# Mutating a minibinder against cytochrome c

The target is a cytochrome c from Pseudomonadota. Its binding site is mostly helical, mixing charged residues with histidines and nonpolar patches.

Target sequence: MNKRIVPILASLLFLSACSGEVQDTRPGQPVAHRRAAFKQMLKVFEPMGVMMRTDTFDAQKFATLAKALLQRREVPWQYFKPDTDYPPTKAKPAVWSDPKTFEADRKAFFKASDHLAAVAGTTDKQQAKAAYEAVEHACHTCHDTFKTH

Starting 70-residue minibinder: QNYSPEAEAYKQKLKKLSSAQLREKAQALVDYLDEEDEDAASDDDIDTSIDLDALNDDNFIKSLIQGWYF

All structures and outcomes here are computed, with a prediction model scoring each interface and nothing measured in the lab. Each variant is made from, and compared with, the working design, the best so far. Mutations always belong to the binder.

## p.Glu6Leu and p.Ile50Thr

What happens when a first-helix glutamate becomes leucine and a loop isoleucine becomes threonine?

The pair is predicted to weaken binding greatly and is dropped. Binder Ile50 rests on target Glu46, Pro47 and Val50, whereas binder Glu6 only grazes target His149. The variant cannot be placed reliably, but lost nonpolar packing at position 50 is a plausible cause.

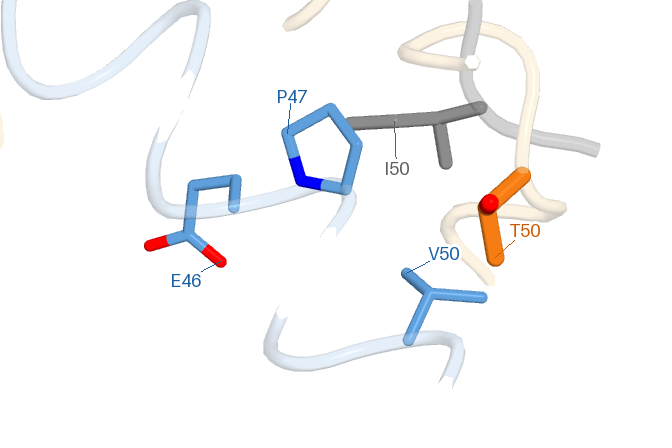
p.Ile50Thr on the earlier pose by target Glu46, Pro47 and Val50, with the old side chain gray, the new orange and target residues blue. Only one of the repeated predictions is pictured each time, with dashes for its possible hydrogen bonds; the text follows the consensus of the predictions, so the two can differ.

## p.Ser49Met and p.Tyr69Ile

How do methionine in the loop and isoleucine in the third helix fare?

They are far inferior by the score and are discarded. Binder Ser49 and Tyr69 only brush target Pro47 and Lys147, respectively. With no dependable pose afterward, these light contacts leave the loss unexplained.

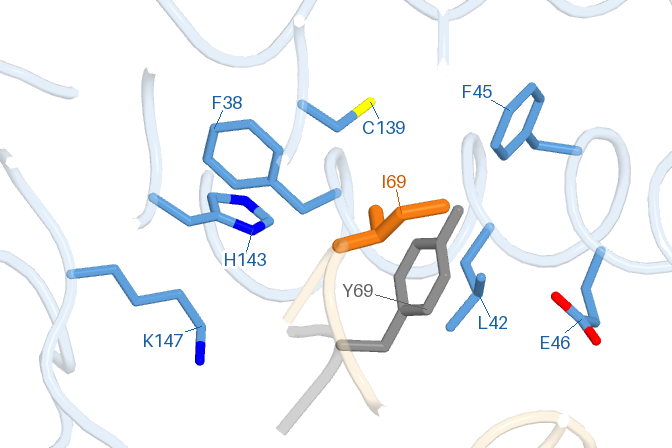
p.Tyr69Ile near target Phe45, His143 and Lys147.

## p.Tyr3Arg

Does arginine near the binder's N-terminus make a difference?

Predicted binding hardly moves, so tyrosine stays. The binder trades its ring's packing on target His140 for a faint contact with Asp144, while binder Trp68 gains target His143, perhaps compensating.

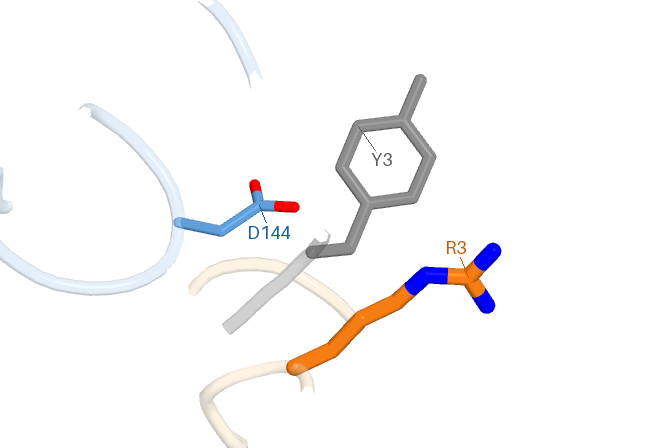
p.Tyr3Arg on the new pose, beside target Asp144.

## p.Asn2Glu and p.Glu36Asp

What comes of adding one acidic loop residue and shortening another?

The variant is about level by the score and is set aside. Binder position 2 loses faint contacts with target His137 and Asp144, binder Asp36 just reaches target Lys43, and binder Phe60 gains target Thr54. Both mutated positions seem peripheral.

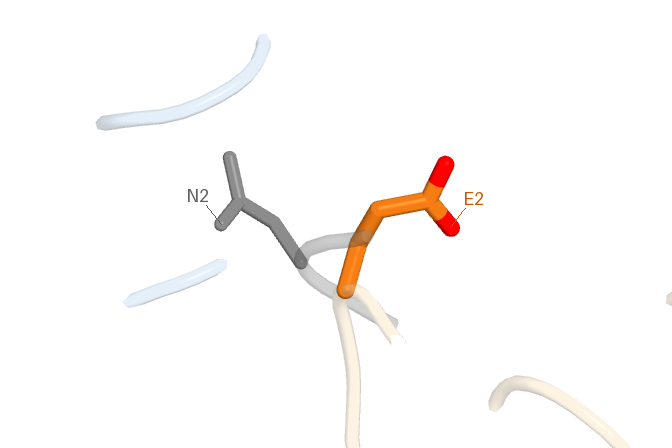
p.Asn2Glu on the new pose, with no target residue close enough to draw.

## p.Asn2Asp

And aspartate alone at position 2?

It is expected to be neutral and is not kept. Grazing target His140 instead of His137 and Asp144, this binder residue remains marginal.

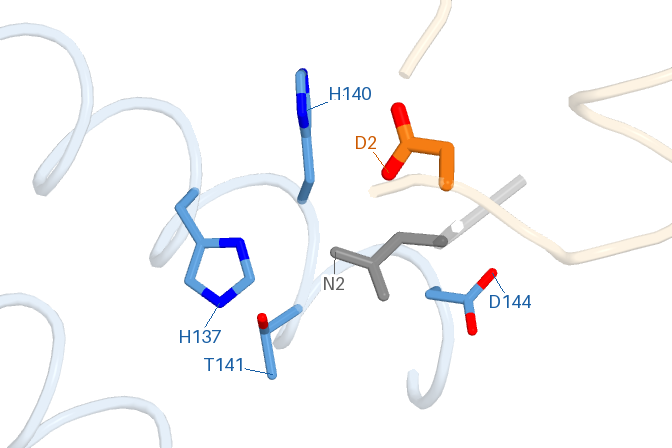
p.Asn2Asp near target His137, His140 and Asp144.

## p.Leu33Thr and p.Ser42Thr

What do threonines in the second helix and the following loop do?

They are expected to hurt badly and are rejected. Binder Leu33 lies against target Leu42, Lys43 and Glu46, with a backbone hydrogen bond to Lys43, while binder Ser42 skims target Gln40 and Arg72. No reliable pose emerges, but threonine, shorter and less suited to helices, may replace leucine poorly.

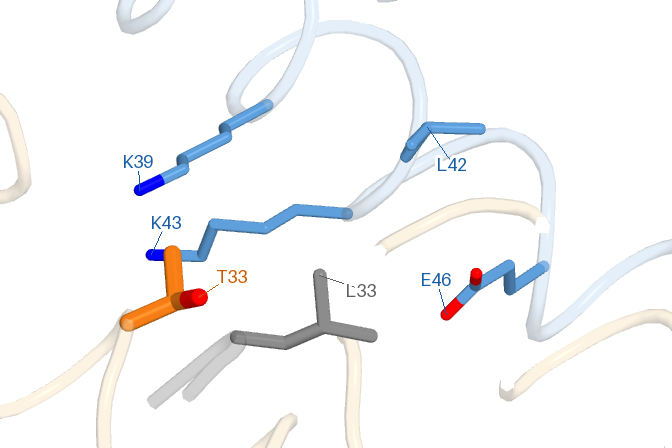
p.Leu33Thr by target Leu42, Lys43 and Glu46.

## p.Asp37His and p.Leu55Ile

How does the loop respond to losing a charge and reshaping a leucine?

Little changes by the score, and neither mutation is kept. Binder position 37 swaps its salt bridge to target Lys39 for a slight touch on Gln40. Binder Ile55 retains target Val50 but loses Thr54. Both lost contacts appear dispensable here.

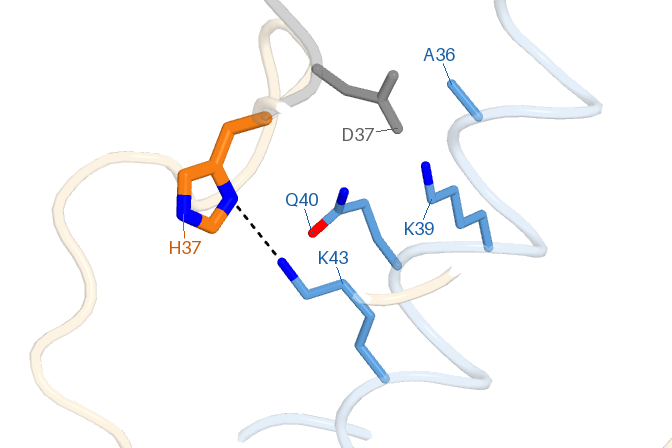
p.Asp37His near target Lys39 and Gln40.

## p.Ile46Lys and p.Ser63Glu

What if the loop and the third helix each gain a charge?

Binding is predicted to weaken sharply, leaving no trustworthy pose, and the working design stands. Binder Ile46 sits against target Thr64, and binder Ser63 lightly meets target Arg53. Lysine may suit the largely nonpolar patch around Thr64 poorly, though either mutation could be responsible.

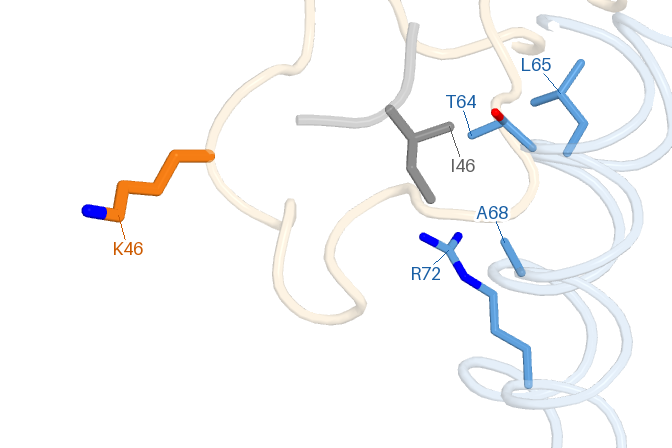
p.Ile46Lys on the earlier pose, by target Thr64, Leu65, Ala68 and Arg72.

## p.Asp39Phe

What follows when an aromatic ring replaces a loop aspartate?

The mutation is predicted to strengthen binding and enters the working design. Binder Asp39 meets only target His33, whereas phenylalanine spreads across target Gln29, Ala32, His33 and Ala36. The small alanines probably offer a surface better suited to a nonpolar group than to a carboxylate.

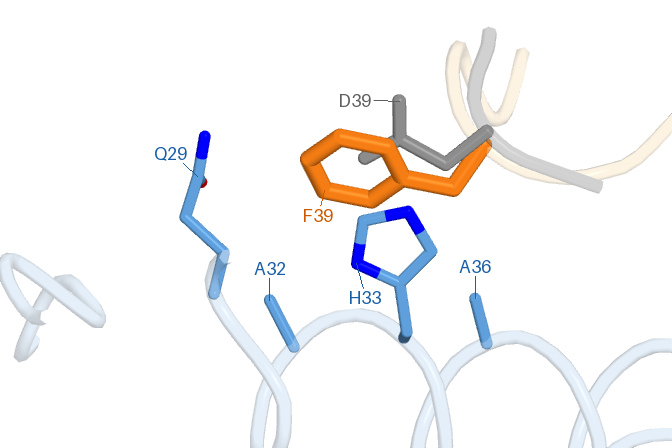
p.Asp39Phe against target Gln29, Ala32, His33 and Ala36.

## p.Ala40Leu and p.Ile50Asn

How do a bulkier position 40 and a polar position 50 combine?

The result is far inferior by the score and is dropped. Beforehand, binder Ala40 contacts target Gln40 and binder Ile50 covers target Glu46, Pro47 and Val50; afterward, placement is uncertain. A polar residue at 50 again accompanies a large loss, though neither variant isolates it.

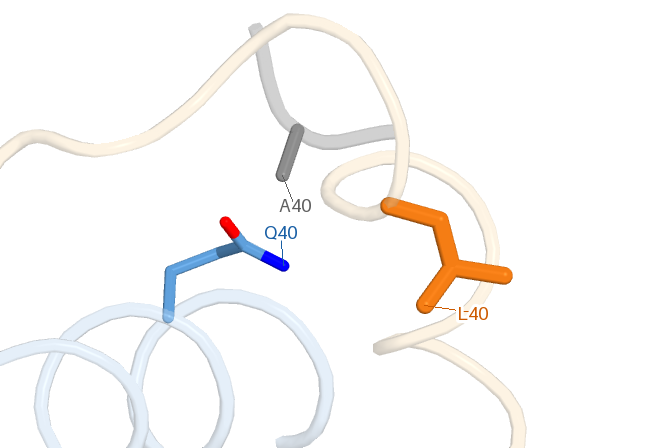
p.Ala40Leu on the earlier pose, beside target Gln40.

## p.Tyr3Arg and p.Thr48Gln

What does arginine at 3 do alongside glutamine at 48?

Together they are expected to hurt greatly, yielding no convincing pose, and are discarded. Binder Thr48 leans on target Lys43. Arginine's earlier neutrality casts suspicion on the longer glutamine, but binder Tyr3 now hydrogen-bonds to target His140, so replacing it may cost more.

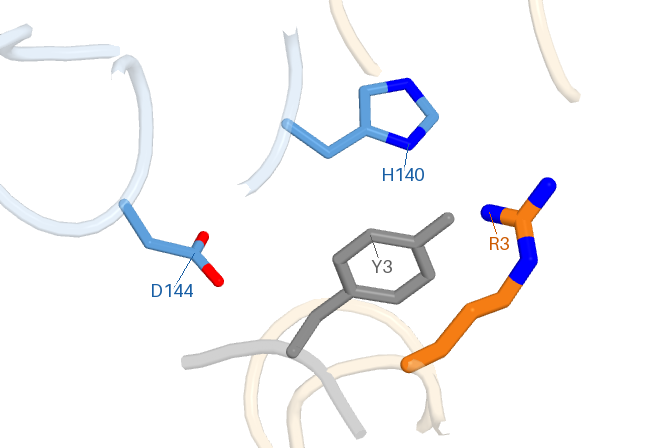
p.Tyr3Arg on the earlier pose, near target His140 and Asp144.

## p.Ile46Val and p.Ala54Lys

Does trimming one loop residue while lengthening another matter?

Predicted binding holds steady, and the working design is unchanged. Binder Val46 settles on target Thr64 and Leu65, which isoleucine now only grazes, and binder Asp44 forms a salt bridge with target Arg72. Possibly offsetting this, binder position 54 leaves target Thr54 and binder Tyr3 loses its hydrogen bond.

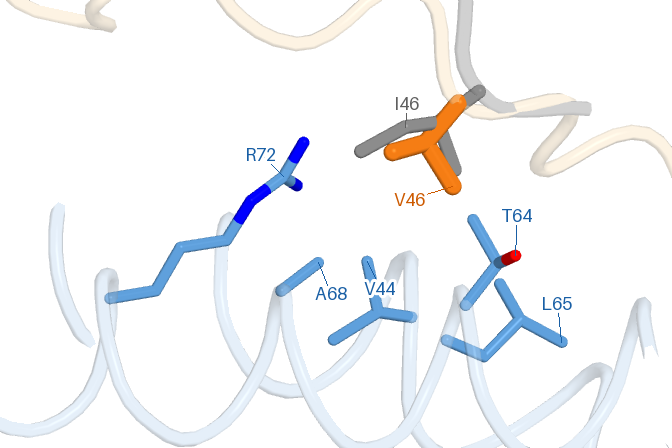
p.Ile46Val near target Thr64, Leu65 and Arg72.

## p.Ser42Gln and p.Asp47Trp

How do two larger loop side chains fare?

They roughly tie by the score and are not retained. Binder Gln42 reaches target Arg72, while position 47 abandons its salt bridge with target Lys61 to lie on Lys43 and Pro47. Binder Thr48 and Ile50 lose those same partners, so gains and losses may cancel.

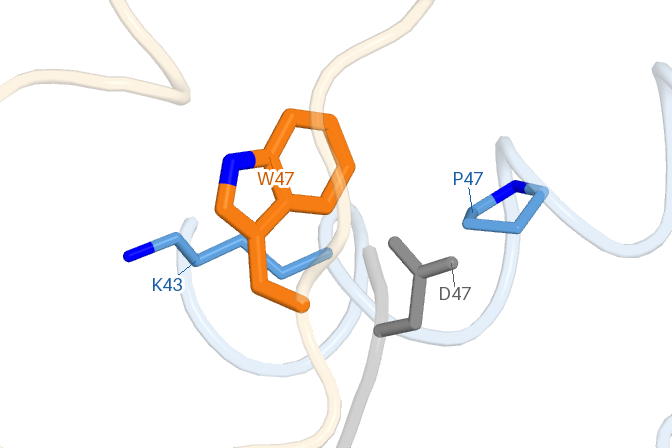
p.Asp47Trp on the new pose, against target Lys43 and Pro47.

## p.Ile46Val

What does valine do by itself?

It is expected neither to help nor to hurt, so isoleucine stays. Packing on target Thr64 and Leu65 returns, as does the bridge from binder Asp44 to target Arg72. Added contacts evidently need not improve a prediction.

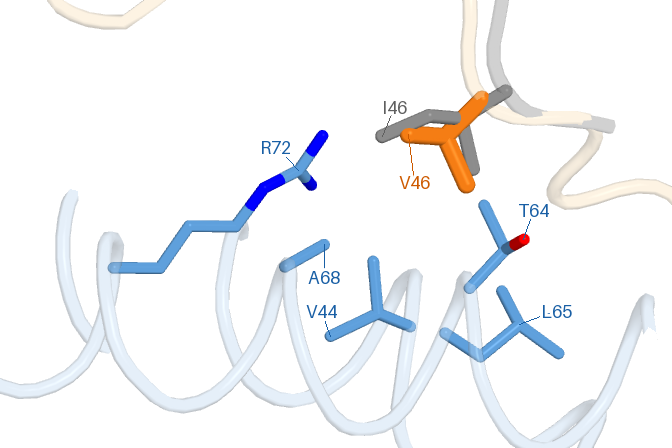
p.Ile46Val among target Val44, Thr64, Leu65 and Ala68.

## p.Ile46Val and p.Ser63Met

What if methionine in the third helix accompanies that valine?

This variant is far superior by the score and becomes the working design. The pose shifts: binder position 63 moves from target Arg53 to Glu46, and binder Val46 fits against target Thr64, Leu65 and Ala68. Binder Ala40, Asp44 and Thr48 gain target Ala36, Arg72 and Val44, respectively, while binder Phe60 and Leu64 lose packing.

Since valine alone is neutral, methionine appears decisive, at least in its company. Its long, flexible side chain may allow a better overall seating.

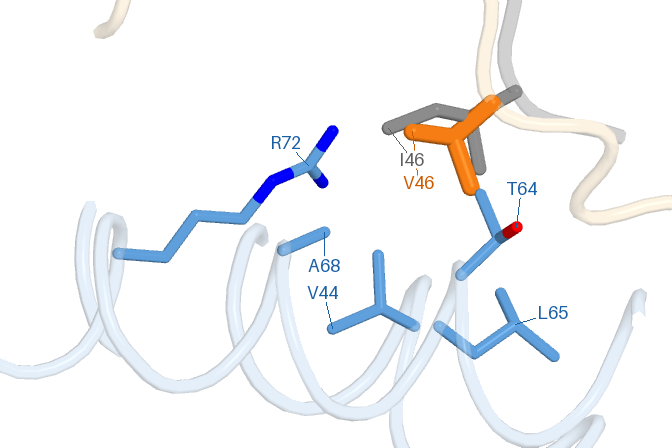
p.Ile46Val beside target Thr64, Leu65 and Ala68.

## p.Phe39Ile and p.Ser42Pro

How does the loop take isoleucine and a rigid proline?

No real change in binding is predicted, and neither is adopted. Binder Ile39 keeps target Ala32 and His33 but loses Gln29. Binder Pro42 replaces a hydrogen bond to target Arg72 with packing on Gln40 and Arg72. Nonpolar character may matter more than aromaticity at 39.

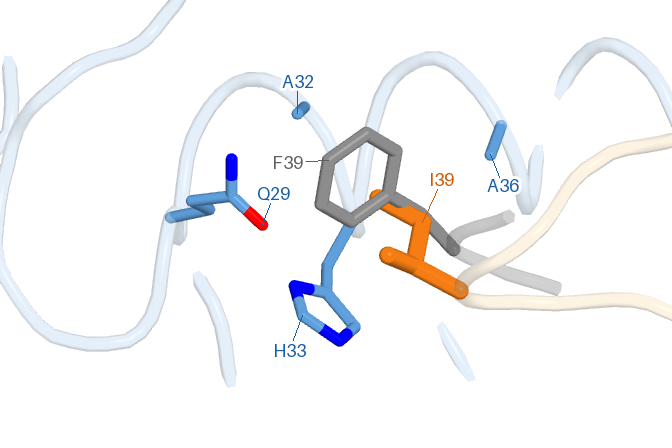
p.Phe39Ile near target Gln29, Ala32 and His33.

## p.Leu33Lys

What does lysine do in place of this second-helix leucine?

It is predicted to weaken binding greatly, so leucine remains. Binder Lys33 still contacts target Leu42 and Lys43, but the backbone hydrogen bond disappears and binder Val46 loses target Ala68. A positive charge probably fits poorly beside a leucine and another lysine.

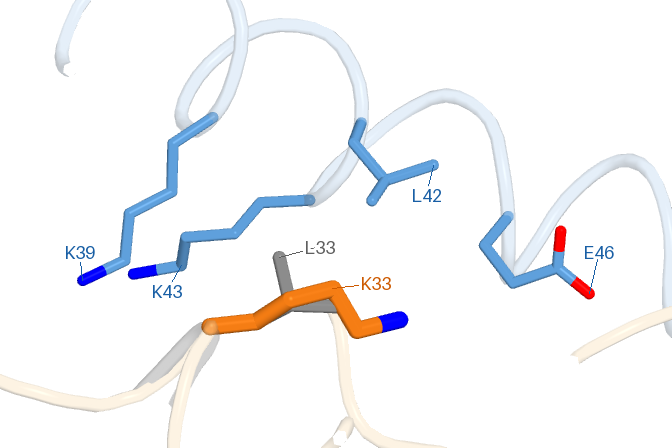
p.Leu33Lys by target Lys39, Leu42 and Lys43.

## p.Tyr3Glu and p.Tyr69Leu

What happens when tyrosines at both ends of the binder are replaced?

The pair is expected to hurt and is rejected. Binder Tyr69 now lies on target His140 and Asp144, hydrogen-bonding to Asp144 and making backbone hydrogen bonds with His143 and Lys147. Leucine keeps only the His140 and His143 contacts, and binder Glu3 scarcely reaches target His140. Losing either ring could explain the decline.

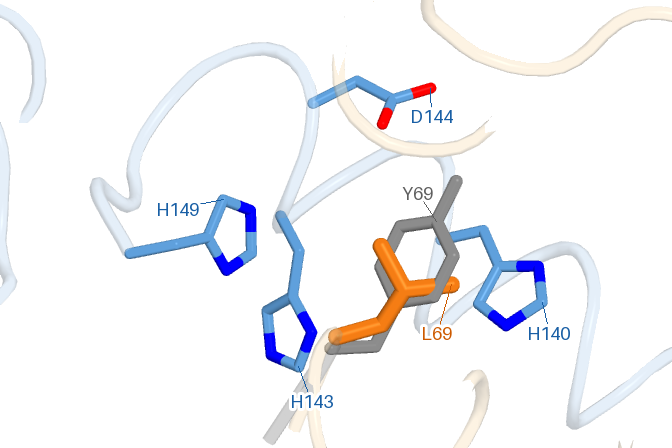
p.Tyr69Leu near target His140, His143 and Asp144.

## The final design

The best design overall carries p.Asp39Phe, p.Ile46Val and p.Ser63Met. It is far superior to the start by the score, with a confidently predicted interface.

Final sequence: QNYSPEAEAYKQKLKKLSSAQLREKAQALVDYLDEEDEFAASDDDVDTSIDLDALNDDNFIKMLIQGWYF

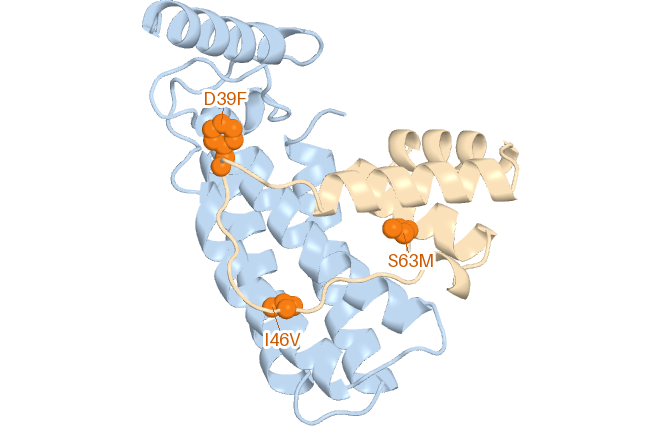
The final complex, with the target pale blue, the binder pale orange and side chains that differ from the start as orange spheres.

## What this target wants from a binder

The predictions favor nonpolar binder side chains at several points: Leu33 against target Leu42 and Lys43, phenylalanine or perhaps isoleucine at 39 against target Ala32 and His33, and Ile50 against target Pro47 and Val50. They also favor binder Met63 on target Glu46, paired with binder Val46 on target Thr64, Leu65 and Ala68.

In the final model, the binder's aromatic Trp68, Tyr69 and Phe70 engage the target's C-terminal region, though none is varied alone. Acidic binder residues 35, 44 and 47 pair with target Lys39, Arg72 and Lys61, but individual salt bridges seem less decisive.

The predictions argue most directly against lysine at binder position 33. Paired mutations also suggest avoiding threonine there, polar residues at 50, charges at 46 and 63 together, glutamine at 48 and the loss of Tyr69.